Side-chain swaps in a nanobody against a DUF7673 domain

The target was a DUF7673 domain-containing protein from Pseudomonadota.

Target sequence: MQMTPRQSAAYRYLLNHALVHLTDTARAAGAILLNSYNDELPNTEFKIGRFRHFDSINRANVLTYLDWLGSAPGLYPPSSDMDKLKRAWMERGWF

Starting nanobody, numbered sequentially rather than by an antibody scheme: DVQLQASGGGSVQAGGSLRLSCVASQNVFPGHIMGWYRQVPGSQRERVALIYEKYKYNAGSVEGRFTISRDNAKNSIYLQMNNLKPEDSAVYYCRAFASRSYWGQGTQVTVSS

Backbone model:
Amino acid sequence: MQMTPRQSAAYRYLLNHALVHLTDTARAAGAILLNSYNDELPNTEFKIGRFRHFDSINRANVLTYLDWLGSAPGLYPPSSDMDKLKRAWMERGWF
Amino acid sequence: DVQLQASGGGSVQAGGSLRLSCVASQNVFPGHIMGWYRQVPGSQRERVALIYEKYKYNAGSVEGRFTISRDNAKNSIYLQMNNLKPEDSAVYYCRAFASRSYWGQGTQVTVSS
Repeated sequence: MQMTPRQSAAYRYLLNHALVHLTDTARAAGAILLNSYNDELPNTEFKIGRFRHFDSINRANVLTYLDWLGSAPGLYPPSSDMDKLKRAWMERGWF
Repeated sequence: DVQLQASGGGSVQAGGSLRLSCVASQNVFPGHIMGWYRQVPGSQRERVALIYEKYKYNAGSVEGRFTISRDNAKNSIYLQMNNLKPEDSAVYYCRAFASRSYWGQGTQVTVSS
């Protein structure tokens, strides 16, 4: 299934947050996106207990994104967006 | 899908240099992260260096001594290892993160004091 407008907004928020900020929450958002794209990418494992450290906006957006991920088998985030995130992570040394 | 062949290992005295090569069976550049890992017997493989496009990463233990590079025309990555120390002795593996991840066969590096 393609993303609904709400799912797309959640995805874009998480992507922008992960690209722009260097906080633990931004790194966690980036890890969730990268891991959902290729779960063998290094250091992208998300410990579920860290979910309690998200603010309410990031928490709601992650839940909305995961709903899409679980309901749309065989669909992936755009590779062009994942390339941007890979570049950011390589530059930051987070892989 | 992707076959990786690592070579260039050998024996060298401490302070010496070696250059490892890894040839991929298909063009994995620029869309894939490539890297070098190493393993001593009884330990897990540890990440040494990664390359993605122009971006490079080195583990702290090899920073300033090892340099990863690539040659797109030869579909290869390299690891230049300078100022080698006995603790660098390990089997070195190349790895590609394509649509899934792949490992090459290892090449032995032995550094004697």

All structures and binding outcomes here were predicted by computation, and none was measured.

Round 1 made Y52E in CDR2 of the starting design, the first template. Tyr52 had hydrogen-bonded to target Asp83 and packed against Lys86, Arg87 and Met90. The variant was predicted to be a far weaker binder and was dropped. No reliable pose emerged, possibly because this helical patch favored a broad ring over a charged side chain.

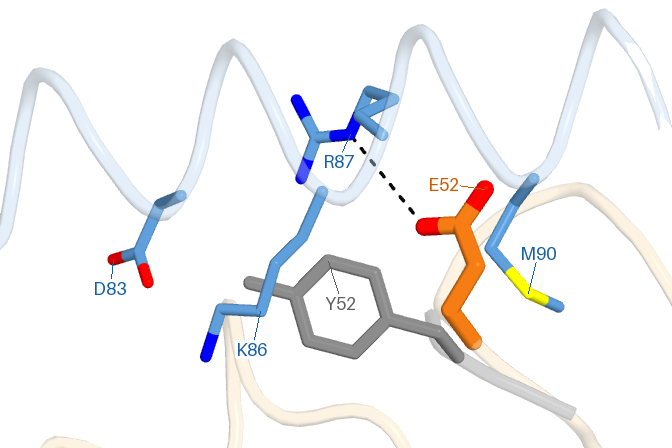
Y52E beside target Asp83, Lys86, Arg87 and Met90, with the old side chain gray, the new one orange and target residues blue. In every panel, a dashed line is a polar contact in that particular model; the text follows the consensus of the predictions, so the two can differ.

Round 2 made F97Q in CDR3, where Phe97 had rested on the target loop residues Glu40, Leu41 and Pro42. Owing to this swap, the modelled complex strengthened, and the variant became the template. Gln97 stayed against Leu41 and hydrogen-bonded to the Glu40 backbone, which a phenyl ring cannot do. Binder Ser99 also gained contact with Tyr37 and Ser101 bonded to Asn38, although Tyr57 left Gly93. A polar side chain probably seated CDR3 better along this loop.

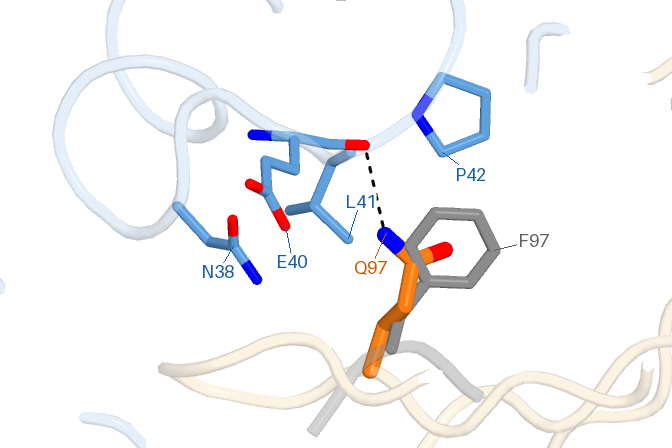
F97Q with target Asn38, Glu40, Leu41 and Pro42.

Round 3 tried Y52R, replacing the tyrosine that lay against target Asp83, Lys86, Arg87 and Met90. This binder was expected to bind far less avidly than the template and was discarded. It could not be placed with confidence. Besides removing the ring, the swap may have set a positive charge too near Lys86 and Arg87.

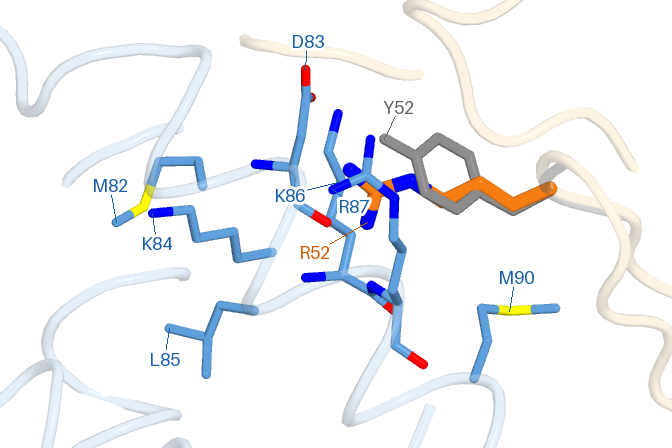
Y52R, overlaid on the template's pose, with target residues Met82 through Arg87 and Met90.

Round 4 made Y52F, removing the hydroxyl through which Tyr52 had bonded to target Asp83. Once this swap was made, the predicted interaction was strengthened, and it was carried forward. Phe52 packed against Asp83, Lys86, Arg87 and Met90 without the hydrogen bond. The ring was apparently what mattered, and the hydroxyl may not have repaid the cost of shedding its water.

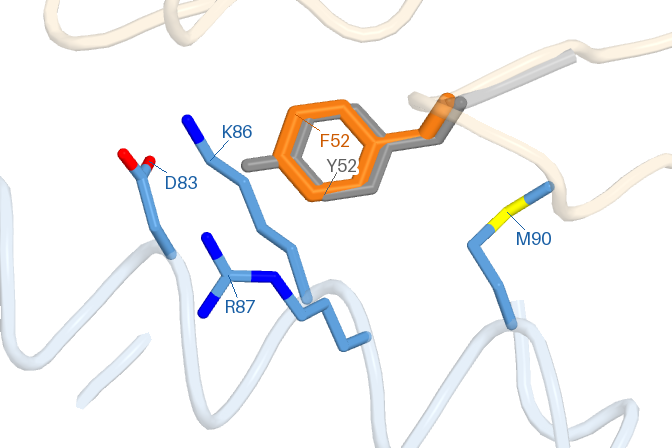
Y52F with target Asp83, Lys86, Arg87 and Met90.

Round 5 introduced S99R in CDR3, where Ser99 had touched target Tyr37 and bonded to it through its own backbone. The variant was a stronger binder in the prediction and became the template. Arg99 lacked that bond but lay against both Tyr37 and Tyr76. Its long chain and flat guanidinium group likely suited these aromatic rings.

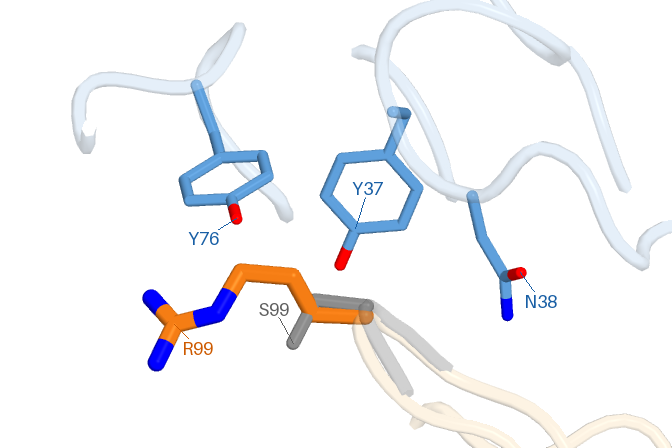
S99R with target Tyr37, Asn38 and Tyr76.

Round 6 tested L50V in CDR2, where Leu50 had packed against target Met90 and Phe95. The swap weakened the computed complex and was not kept. Val50 reached only Met90, suggesting that leucine's extra length was needed to span this hydrophobic patch.

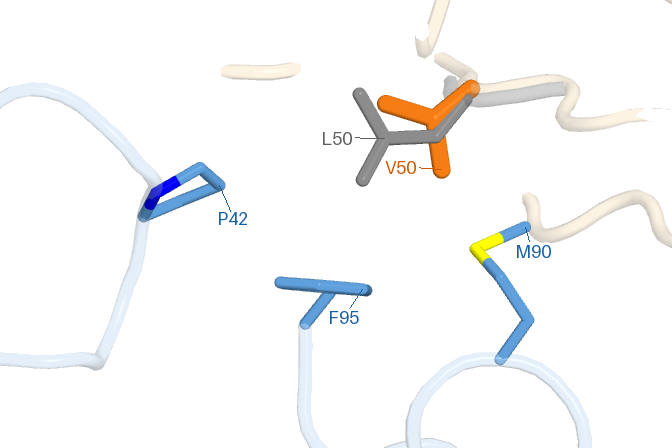
L50V with target Pro42, Met90 and Phe95.

Round 7 made E53L in CDR2, where Glu53 had lain against target Arg87 and formed a salt bridge with it. The new binder was expected to bind less avidly, so the template stood. Leu53 still touched Arg87 but could not pair with its charge, which was the likely cost.

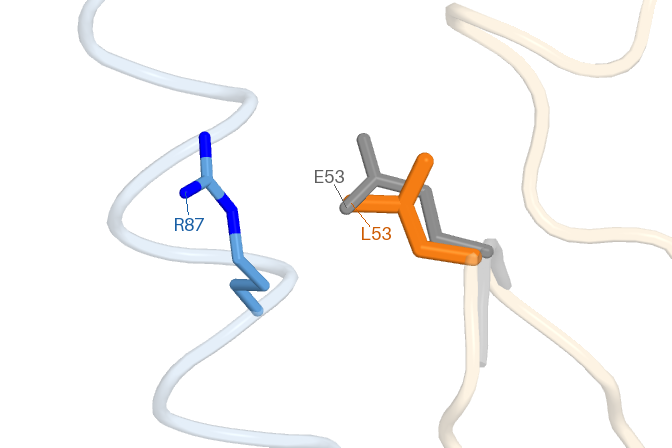
E53L with target Arg87.

Round 8 made R95H in CDR3, where the binder's Arg95 had formed a salt bridge with target Glu40. With this swap, the predicted interaction was severely undermined, and arginine was retained. His95 only grazed Glu40. Being shorter and mostly uncharged at neutral pH, histidine probably could not replace the ion pair.

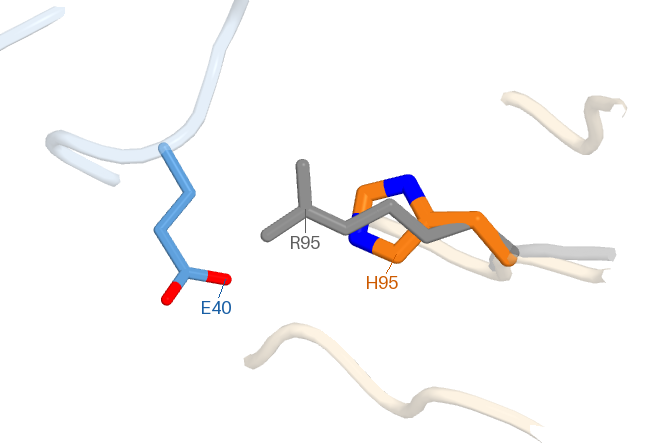
R95H with target Glu40.

Round 9 introduced Y57N in CDR2, where Tyr57 by then made only marginal contact with target Met90. The variant was modelled as a stronger binder and became the template. Asn57 hydrogen-bonded to the Met90 backbone, while the binder's framework residue Arg47 lost contact with Pro42. A small amide making a defined bond seemed more useful than a large, barely engaged ring.

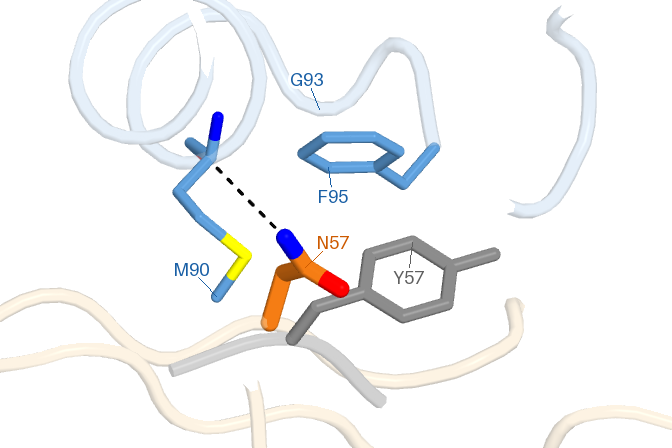
Y57N with target Met90, Gly93 and Phe95.

Round 10 tried Q97P, replacing the glutamine that bonded to the backbone of target Glu40 and touched Leu41. The predicted complex weakened sharply, and the swap was dropped. Pro97 touched Glu40 and Leu41 but made no hydrogen bond. Binder Ala98 and Ser101 lost their bonds to Asn38, Arg99 left Tyr37, and Glu53 came near the like-charged Asp83. Proline's rigid backbone probably distorted CDR3, compounding the loss of the amide.

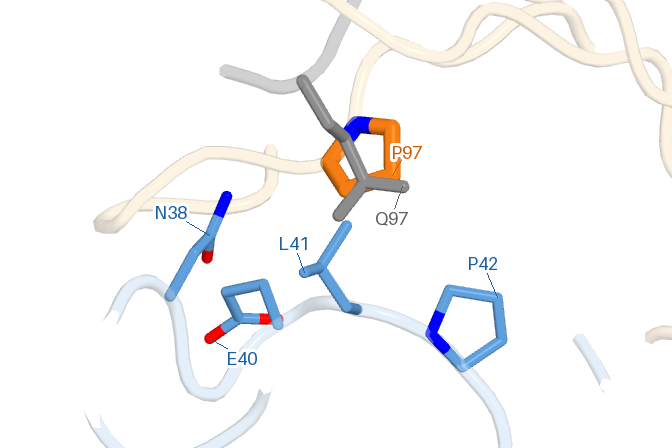
Q97P with target Asn38, Glu40, Leu41 and Pro42.

Round 11 made Q97Y, again replacing the glutamine that engaged target Glu40 and Leu41. This binder was predicted to bind less avidly than the template and was set aside. Tyr97 rested on Glu40, Leu41 and Pro42, as the original phenylalanine had, without bonding to the Glu40 backbone. Both aromatic residues thus suggested that wider packing was worth less than that bond.

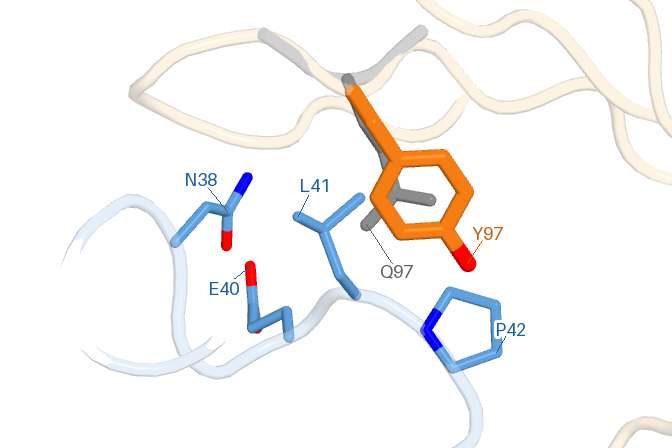
Q97Y with target Asn38, Glu40, Leu41 and Pro42.

Round 12 tested F52E, removing the ring that covered target Asp83, Lys86, Arg87 and Met90. Once it was made, the modelled interaction was undermined, and phenylalanine stayed. Unlike in round 1, glutamate gave a defined pose, forming a salt bridge with Arg87 and touching Met90, but it left Asp83 and Lys86. Binder Ile33 reached Met90 and Lys54 reached Arg87, while Glu53 no longer packed on Arg87. The new ion pair apparently could not make up for the ring's coverage.

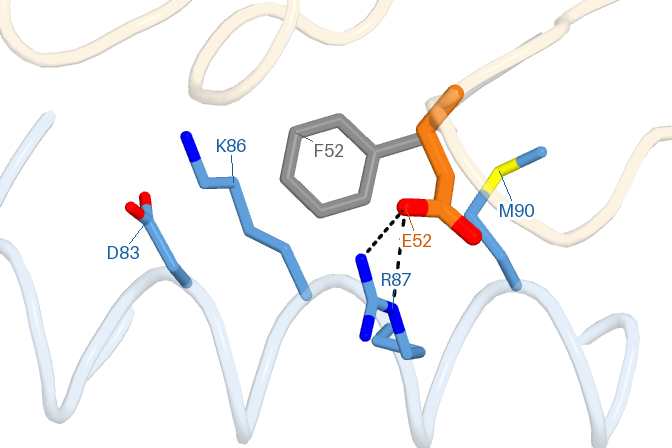
F52E with target Asp83, Lys86, Arg87 and Met90.

Round 13 made L50G, deleting the side chain that spanned target Met90 and Phe95. The variant was a weaker binder by prediction and was not adopted. Gly50 scarcely met Met90 and missed Phe95, although binder Arg47 regained Pro42. As with valine, the hydrophobic patch was probably left underfilled.

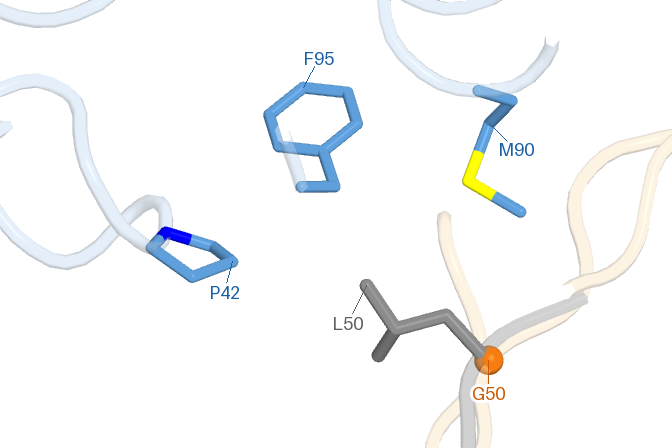
L50G with target Pro42, Met90 and Phe95.

Round 14 tried A98P in CDR3, where the Ala98 backbone had hydrogen-bonded to target Asn38. Owing to the swap, the computed complex weakened greatly, and the template was unchanged. No dependable binding mode was found. Proline has no backbone NH and restricts loop shape, and either property could have broken the pairing with Asn38.

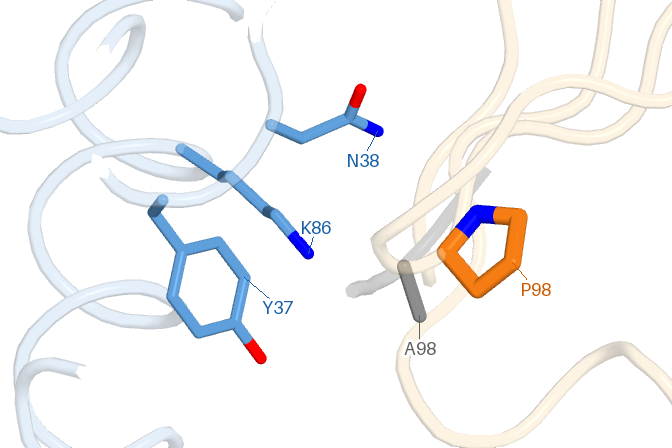
A98P with target Tyr37, Asn38 and Lys86.

Round 15 introduced S101F in CDR3, where Ser101 had hydrogen-bonded to target Asn38 and Glu40 and packed against the latter. This binder was expected to bind much less avidly and was discarded. Phe101 touched Glu40 but made neither bond. Binder Gln97 slipped from bonding with Glu40 to merely packing on it, although the Arg99 backbone gained a bond to Asn38. The bulky nonpolar ring likely disrupted a close-fitting polar network.

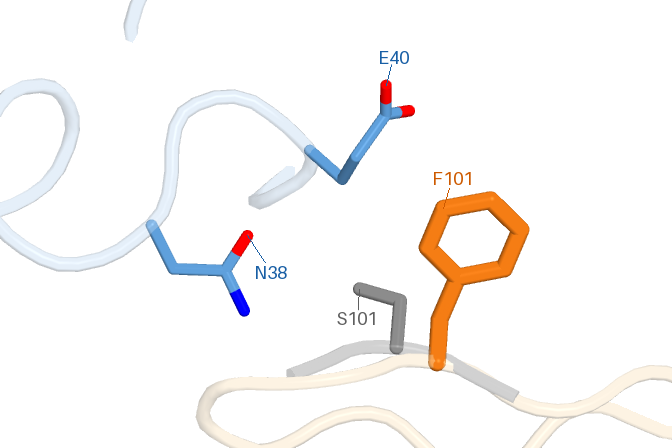
S101F with target Asn38 and Glu40.

Round 16 made A98G, removing the methyl group from the residue whose backbone bonded to target Asn38. The predicted interaction was preserved at about the template's level, and alanine was kept. Gly98 made the same bond. Together with the proline result, this suggested that the position contributed mainly through its backbone.

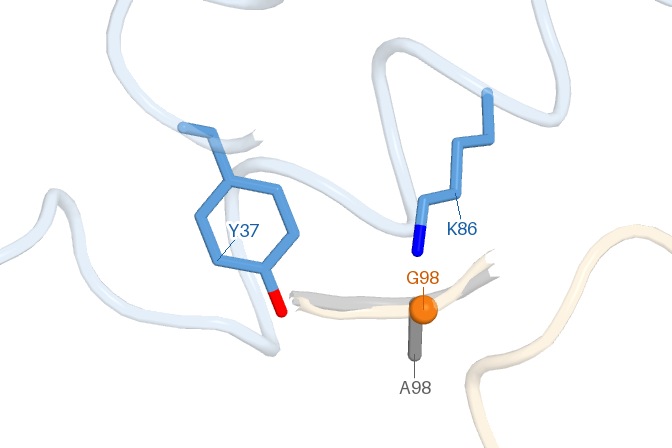
A98G with target Tyr37 and Lys86.

Round 17 tested I33G in CDR1, where Ile33 had packed against target Lys86 and Phe95. The variant was predicted to be a much weaker binder and was dropped. Gly33 made no lasting contact, and binder Gly31 lost its backbone bond to Lys86. Binder Asn57 went from bonding to packing with Met90, while Arg95 gained a bond to the Glu40 backbone. Isoleucine had probably both filled space and steadied CDR1.

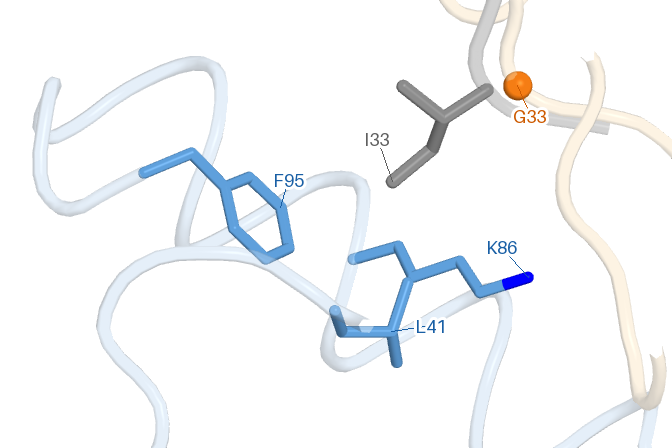
I33G with target Leu41, Lys86 and Phe95.

The best design was the template from round 9, carrying Y52F+Y57N+F97Q+S99R. It had a confidently modelled interface and was predicted to bind far more strongly than the starting nanobody.

Final sequence: DVQLQASGGGSVQAGGSLRLSCVASQNVFPGHIMGWYRQVPGSQRERVALIFEKYKNNAGSVEGRFTISRDNAKNSIYLQMNNLKPEDSAVYYCRAQARRSYWGQGTQVTVSS

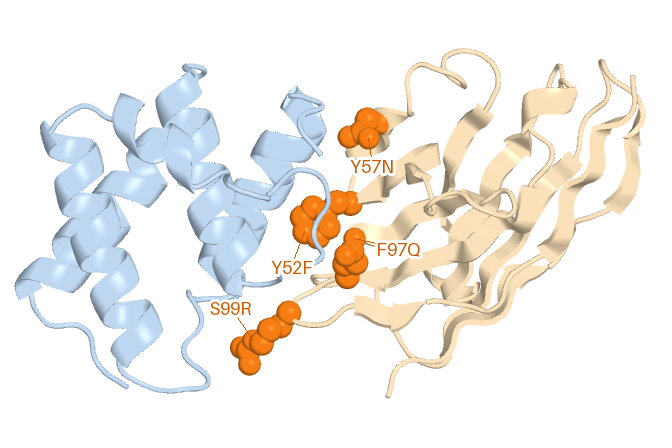
The whole final complex, with the target pale blue, the binder pale orange and side chains that differ from the start as orange spheres.

Against the target's Asp83, Lys86, Arg87, Met90 and Phe95, the predictions favored nonpolar bulk: isoleucine at binder position 33, leucine at 50 and phenylalanine at 52. They also favored an acid at 53 for Arg87 and a small amide at 57 for the Met90 backbone. Binder Arg47 and Tyr55 contacted this face too, but were never varied.

Around target Asn38 and Glu40, the predictions favored polar partners in CDR3: arginine at 95 for the salt bridge, glutamine at 97, alanine or glycine at 98 for the backbone bond, and serine at 101. Arginine at 99 extended the interface to Tyr76 while keeping Tyr37. The changes to avoid, on these predictions, were shrinking 33 or 50, placing a charge at 52, losing the charge at 53 or 95, putting an aromatic ring at 97 or 101, and introducing proline at 97 or 98.